Biochemist: The target is a protein prenylyltransferase from Yarrowia.

Target sequence: MELVEKLSEALMTADSVEIGPAQLQVEDLPEHLDRNDAFSPFILVKDADNDGDVVETVYVGKGDLYKATAVAQKTFRQTIDTSPVSKQMLHISNVLLLGAYEHHSATNVRHKLVEQGILSPEAELRFLGLLLTSKKLPKQTKSPTLWHYRRSLVKSVSRDVFTSRPLFRAPGLLQLDEINRGLETPYYDFSGLGPFLEHEFEVILRSAAAHKHNYYAWGYARWLTEHEIKGDKAELRKLLSMTLWWICMSPPDTSSWSFFTYLALKLDDGDRKTILESLKVAQDRFRGRESFYVCLRTLLTSVSEQVAQDWLDSLNESHYDLDEKMGPAAPGTFLELMHTKEKTDVALQKQALNFYYRKEPVVGS

Starting binder: GAEEFLKKYRKDELTDEEIKEIQRGLEPDFKEIARRASGFPEEEKRKVARRVAQVLEDYLPDPRAVRKIAEQFEGYAF

Co-folded model of the target and the binder:
Amino acid sequence: MELVEKLSEALMTADSVEIGPAQLQVEDLPEHLDRNDAFSPFILVKDADNDGDVVETVYVGKGDLYKATAVAQKTFRQTIDTSPVSKQMLHISNVLLLGAYEHHSATNVRHKLVEQGILSPEAELRFLGLLLTSKKLPKQTKSPTLWHYRRSLVKSVSRDVFTSRPLFRAPGLLQLDEINRGLETPYYDFSGLGPFLEHEFEVILRSAAAHKHNYYAWGYARWLTEHEIKGDKAELRKLLSMTLWWICMSPPDTSSWSFFTYLALKLDDGDRKTILESLKVAQDRFRGRESFYVCLRTLLTSVSEQVAQDWLDSLNESHYDLDEKMGPAAPGTFLELMHTKEKTDVALQKQALNFYYRKEPVVGS
Amino acid sequence: GAEEFLKKYRKDELTDEEIKEIQRGLEPDFKEIARRASGFPEEEKRKVARRVAQVLEDYLPDPRAVRKIAEQFEGYAF
Repeated sequence: MELVEKLSEALMTADSVEIGPAQLQVEDLPEHLDRNDAFSPFILVKDADNDGDVVETVYVGKGDLYKATAVAQKTFRQTIDTSPVSKQMLHISNVLLLGAYEHHSATNVRHKLVEQGILSPEAELRFLGLLLTSKKLPKQTKSPTLWHYRRSLVKSVSRDVFTSRPLFRAPGLLQLDEINRGLETPYYDFSGLGPFLEHEFEVILRSAAAHKHNYYAWGYARWLTEHEIKGDKAELRKLLSMTLWWICMSPPDTSSWSFFTYLALKLDDGDRKTILESLKVAQDRFRGRESFYVCLRTLLTSVSEQVAQDWLDSLNESHYDLDEKMGPAAPGTFLELMHTKEKTDVALQKQALNFYYRKEPVVGS
Repeated sequence: GAEEFLKKYRKDELTDEEIKEIQRGLEPDFKEIARRASGFPEEEKRKVARRVAQVLEDYLPDPRAVRKIAEQFEGYAF
């Protein structure tokens, strides 16, 4: 239990968690750090993030994590029978959520700890945020159990909890705003969503960035939109802009494009026309991506045939022939890969937009 | 060739040393591409740079690596 309590207390102190090798050594820690050994063998490290803000990270060796998790699992059954609402159970469940990611009973017990006032809702939201956004915890960031627990918690928490929000503002948000203001997209203002939505979407976006193909994070985004926004067009436009910003900064992600499309379909016809123009301007970023073309076909189907045809006709004005301008590529070079990709992307675009390139003959024109 | 070279680094998280290895391995190719594009209008140079990044994305799942290596090419082209 001493190891469990030390890990639990370190997790409640830290802003983030890093999982180290089986035997964590001093060489495994970042250099030039202020170090706190009070929770040995778990080490808290202070460092500046990209914005100069101090972040405290707990470093957890994999071997000590396994030992603590084994003890926590062994004592969980006994403690739930004798002291289910207790400080001891808080420590056990902190360790179980880190070491045994899909521990449904531990989330149920923690919800009771919140209801009984032992665990503040704010502290629990912060702890879930630590787990759901960790770059080293792919199982937690994609945990349907943890995301469902967050839904339950958010439903019961006063919005006043979210007045203190910049913990999750990513350093890159400002850079993308500047790029969008450079006229590459007309949707470039996603500020002013309010502290609740900004906090929750920062958790979602950080979670999606931490590990690829995070279906559950984007599922939570969709649930949150249905529950909290309820068709408010101004908020939907801001979420759409934020989602496009994230997509521009991230590798290909089918779930993010699916969420973007979902938002676009909840908006009106004028909005969808504006969205299509933004996608035309930004298309070079997404060319050759199947998820982009799925989104595009959906949007083109959702507008009038004339709007769709005008949009498609304007694509022909942007012909680009990289192969002719760059000249022949020697075999095995990166330039050859570029030429191959150009051919593949042109073929994929034709296939993806085939319905709109196959016009019926115009009778009587 | 470049394809087989890049496939060696197809993993979700690359170290700084691995990124430097890729940068060194691609340097001659990137300099040749930048040289061929040197007379292009800036808008067309941006299209070339974007295509470089997109090819990297096809082979390198680590987005930090893609960004750093694409920035290397931009340094040669701009």

Structural biologist: Every structure here, and every gain, loss or tie in binding, is computed rather than measured.

Biochemist: Binder Ile33 nestles against target Met326, Phe334, Leu335 and Met338, while binder Glu57 and Asp58 pair with target Arg289. Does Ile33Trp/Glu57Tyr/Asp58Gln send predicted binding up, down or flat?

Structural biologist: Far down, with no reliable placement of the binder. Tryptophan may crowd that hydrophobic patch, or the lost acids may matter.

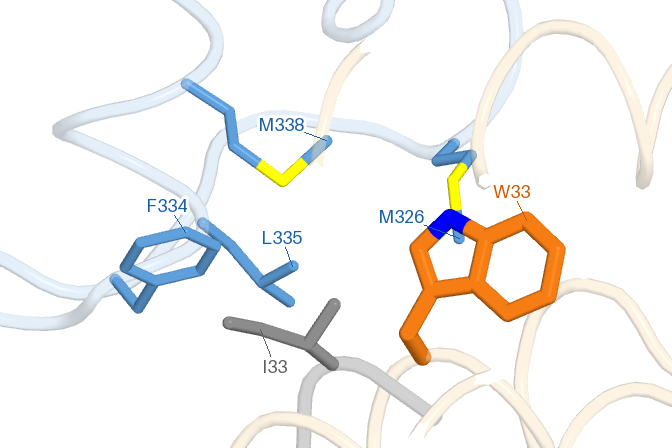
Ile33Trp beside target Met326, Phe334, Leu335 and Met338, with the old side chain gray, the new orange and target residues blue. Each close-up shows one of several predicted models, with close polar atoms joined by dashes; the text goes by what most predictions agree on, which may be fewer bonds.

Biochemist: Binder Ala2 touches target Thr333 and Phe334, and binder Val55 meets target Phe334, Leu337, Met338 and Lys341. Ala2Asn/Val55Phe: keep or toss?

Structural biologist: Toss; predicted binding worsens. Phe55 gains no partners, and binder Leu6 and Ile33 lose hydrophobic contacts. The ring may wedge the surfaces apart, though Asn2 could contribute.

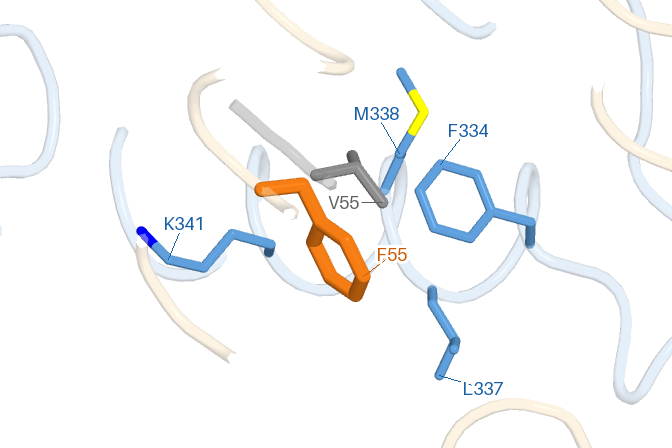
Val55Phe with target Phe334, Leu337, Met338 and Lys341.

Biochemist: In the binder's third helix, Arg50 pairs with target Asp284 but adjoins positive Arg285, and Gln54 hydrogen-bonds to Asp284's backbone. Is Arg50Met/Gln54Arg a weaker or stronger partner?

Structural biologist: Stronger, by prediction, so it becomes the reference. Met50 reaches target Gln175 and Glu178, and Arg54 adds salt bridges to target Glu342 and Asp345. The positive charge seems better placed.

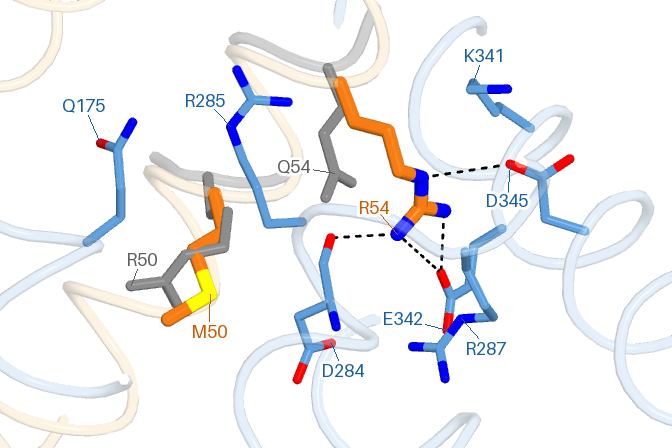
Arg50Met/Gln54Arg among target Gln175, Asp284, Arg285, Glu342 and Asp345.

Biochemist: Binder Glu57 now pairs with target Arg285 and Arg289, and binder Arg67 touches target Met249. Up, down or flat for Glu57Ala/Arg67Thr?

Structural biologist: Flat in the model, so the reference stands. Ala57 only grazes those arginines, while Thr67 adds target Pro171. Those salt bridges may be dispensable, or offset by gains elsewhere.

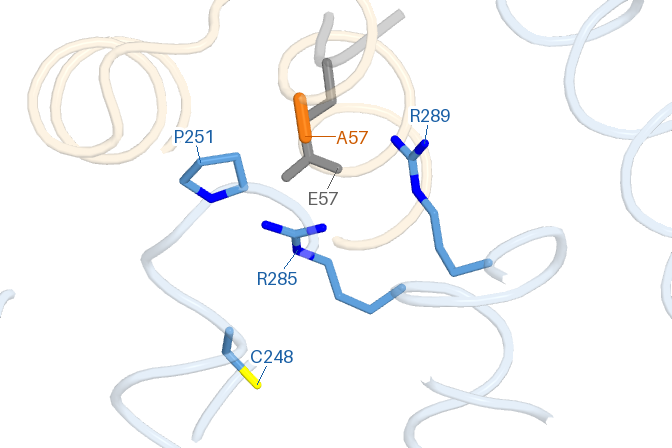
Glu57Ala near target Pro251, Arg285 and Arg289.

Biochemist: Binder Leu56 rests against target Phe334, and binder Glu57 still has its salt bridges. Keep or toss Leu56Lys/Glu57Gln?

Structural biologist: Toss; predicted binding falls sharply, and no dependable complex emerges. Since the Ala57 variant holds up, I suspect Lys56, which brings charge to a hydrophobic contact.

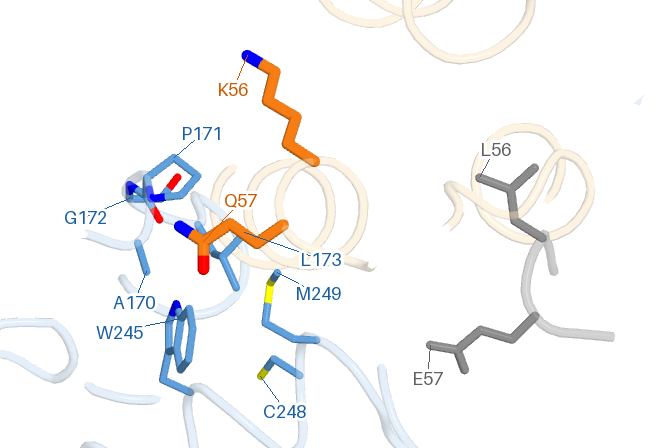
Leu56Lys/Glu57Gln laid onto the reference's pose, near target Leu173, Trp245 and Met249.

Biochemist: Binder Met50 lies against target Asp284 and Arg285, and binder Arg54 bridges to target Glu342 and Asp345. Is Met50Arg/Arg54Leu weaker or stronger?

Structural biologist: Weaker, the prediction suggests. Arg50 regains its salt bridge with Asp284, but Leu54 touches only target Lys341. Losing the acidic partners of binder position 54 probably outweighs that gain.

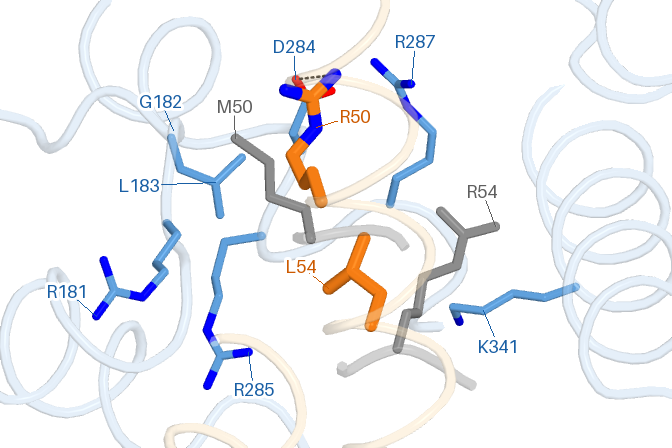
Met50Arg/Arg54Leu near target Leu183, Asp284 and Lys341.

Biochemist: Alongside Arg54 and its acidic partners, binder Asp58 pairs with target Lys341. Which way does Arg54Glu/Asp58Val move binding?

Structural biologist: Down, as modelled. Glu54 faces the like charge of target Asp345, and Val58 touches Lys341 without a salt bridge. Both plausibly spoil the charge match.

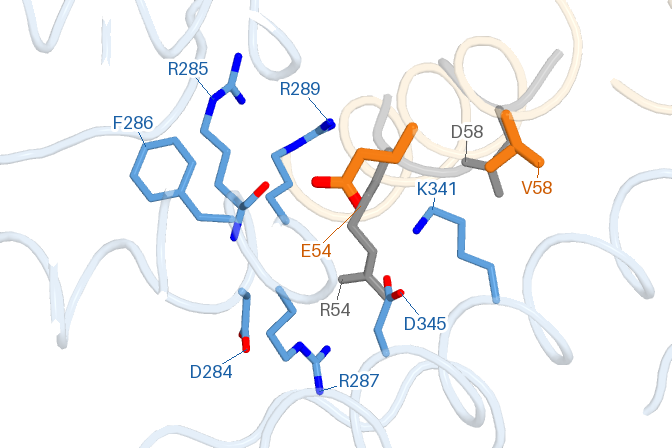
Arg54Glu/Asp58Val near target Lys341 and Asp345.

Biochemist: Phe40, in a binder loop, contacts target Leu322, Lys325 and Met326; binder Val48 also meets Met326. Phe40Tyr/Val48Ile: keep or toss?

Structural biologist: Toss; computed binding declines. Tyr40 hydrogen-bonds to Lys325's backbone but leaves Leu322 and Met326, while Ile48 gains nothing. Hydrophobic contact may be worth more here.

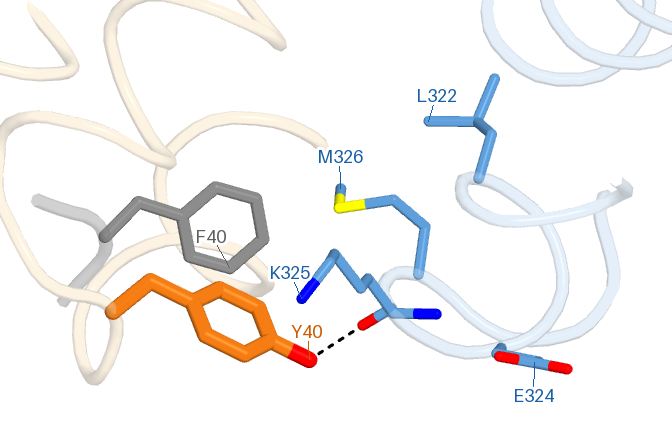
Phe40Tyr beside target Leu322, Lys325 and Met326.

Biochemist: Binder Arg46 pairs with target Glu178 near Arg181, and binder Arg51 with target Asp284, Asp323 and Glu342 near Arg287. Is Arg46Ile/Arg51Phe weaker or stronger?

Structural biologist: It is predicted to be stronger, and becomes the reference. Ile46 touches target Leu174, and Phe51 sits against target Asp284, Tyr320 and Leu322. Nonpolar packing and less repulsion may together repay the lost salt bridges.

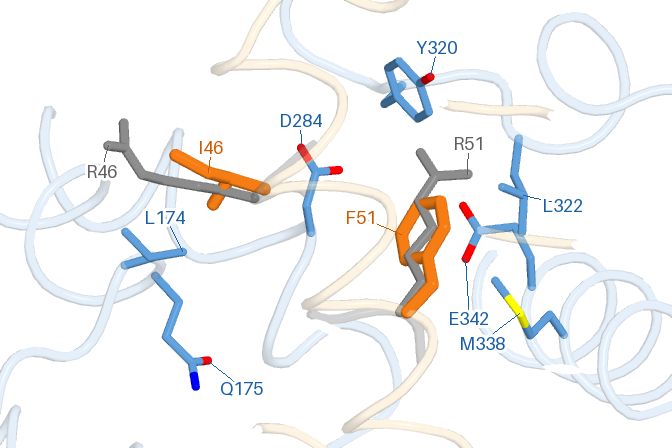
Arg46Ile/Arg51Phe among target Leu174, Asp284, Tyr320 and Leu322.

Biochemist: Binder Ala53 just brushes target Arg285, while binder Glu42 and Tyr76 make no lasting target contact. Up, down or flat for Glu42Lys/Ala53Met/Tyr76Lys?

Structural biologist: Up in the prediction, giving a new reference. Met53 reaches target Leu173 and Arg285, perhaps filling a gap. Neither lysine engages the target steadily, so contacts cannot explain any part they play.

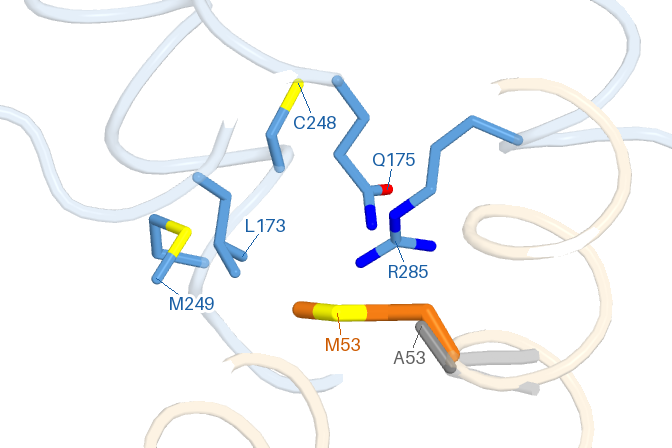
Ala53Met near target Leu173 and Arg285.

Biochemist: Binder Ala37 skims target Met326, and binder Phe51 contacts target Asp284, Tyr320, Leu322 and Glu342. Keep or toss Ala37Gly/Phe51Met?

Structural biologist: Toss; expected binding worsens. Met51 loses Asp284, as does the salt bridge from binder Lys47. The flat ring may fit better, or glycine may loosen the binder's second helix.

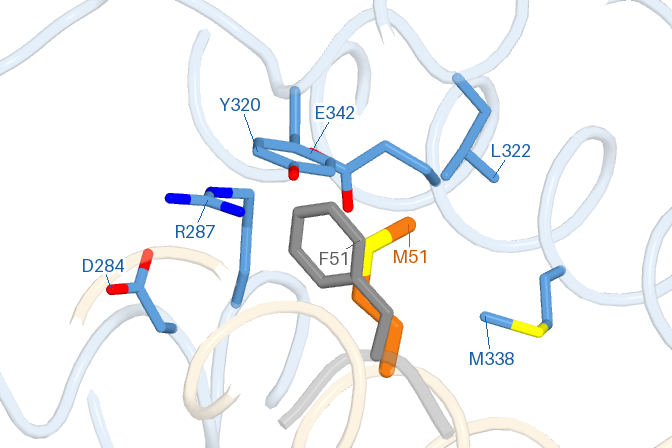
Phe51Met among target Asp284, Tyr320, Leu322 and Glu342.

Biochemist: Binder Ile33 still occupies its hydrophobic patch, and binder Ile46 now meets target Gln175 and Glu178. Is Ile33His/Ile46Pro weaker or stronger?

Structural biologist: Much weaker, computationally. His33 loses target Phe334 and Met338, and Pro46 abandons both partners. Histidine is probably too polar there, and proline may distort the third helix.

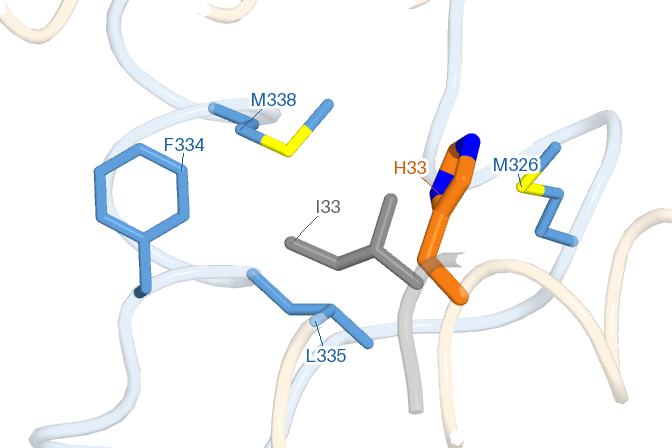
Ile33His with target Met326, Phe334, Leu335 and Met338.

Biochemist: Binder Ile46 and Met50 both touch target Gln175, and binder Arg54 retains its salt bridges. Up, down or flat for Ile46Arg/Met50Arg/Arg54Asp?

Structural biologist: Steeply down in the model. Arg46 has no stable partner, Arg50 approaches positive target Arg287, and Asp54 trades target Glu342 and Asp345 for Arg289. Lost packing and misplaced charge likely combine.

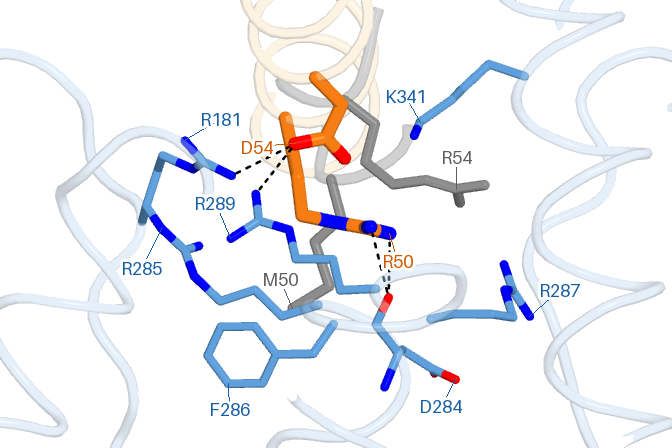
Met50Arg/Arg54Asp near target Asp284, Arg287 and Arg289.

Biochemist: Binder Asp29 hydrogen-bonds to target Phe334's backbone, binder Val55 touches that same residue, and binder Pro63 meets target Pro251. Asp29Phe/Val55His/Pro63Val: keep or toss?

Structural biologist: Toss; predicted binding is far worse. The binder shifts, Phe29 lacks that hydrogen bond, and His55 turns to target Glu342. Binder Phe30 and Ile33 also leave Phe334, suggesting that the bulkier replacements disrupt this cluster.

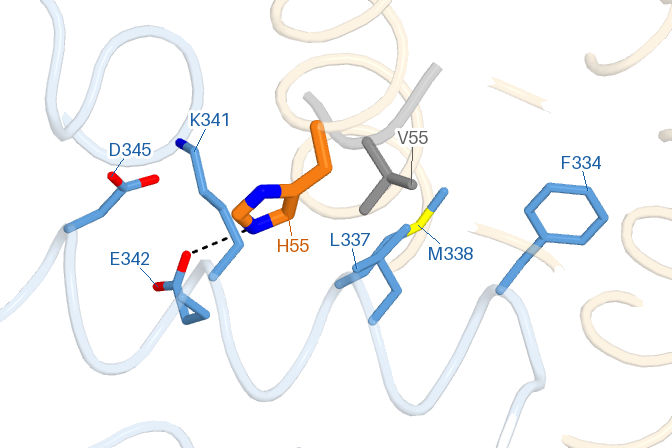
Val55His near target Phe334, Met338, Lys341 and Glu342.

Biochemist: Which design comes out best?

Structural biologist: The one carrying Glu42Lys/Arg46Ile/Arg50Met/Arg51Phe/Ala53Met/Gln54Arg/Tyr76Lys, predicted to bind far better than the start, with a confidently modelled interface.

Its sequence: GAEEFLKKYRKDELTDEEIKEIQRGLEPDFKEIARRASGFPKEEKIKVAMFVMRVLEDYLPDPRAVRKIAEQFEGKAF

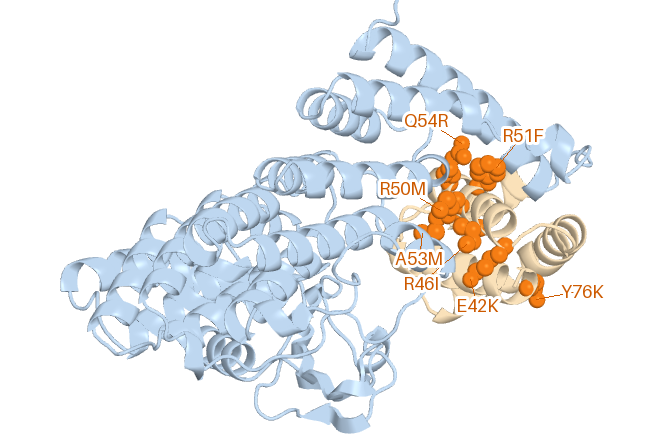
The final complex, with the target pale blue, the binder pale orange and the replaced side chains as orange spheres.

Biochemist: What does this target want from a binder?

Structural biologist: The predictions favor snug hydrophobic side chains around target Phe334 and Met338, notably binder Ile33, Val55 and Leu56, with binder Asp29 bonding to Phe334's backbone and Phe40 covering target Met326. Along the third helix they favor nonpolar Ile46, Met50 and Met53, aromatic Phe51 against target Tyr320 and Leu322, Arg54 facing target Glu342 and Asp345, and Asp58 opposite target Lys341. Binder Glu57 looks more negotiable.

They disfavor extra bulk or polarity in the Phe334 cluster, neutral or acidic replacements at binder position 54, and proline or glycine within helices. Because replacements always come in groups here, each single-position preference remains an inference.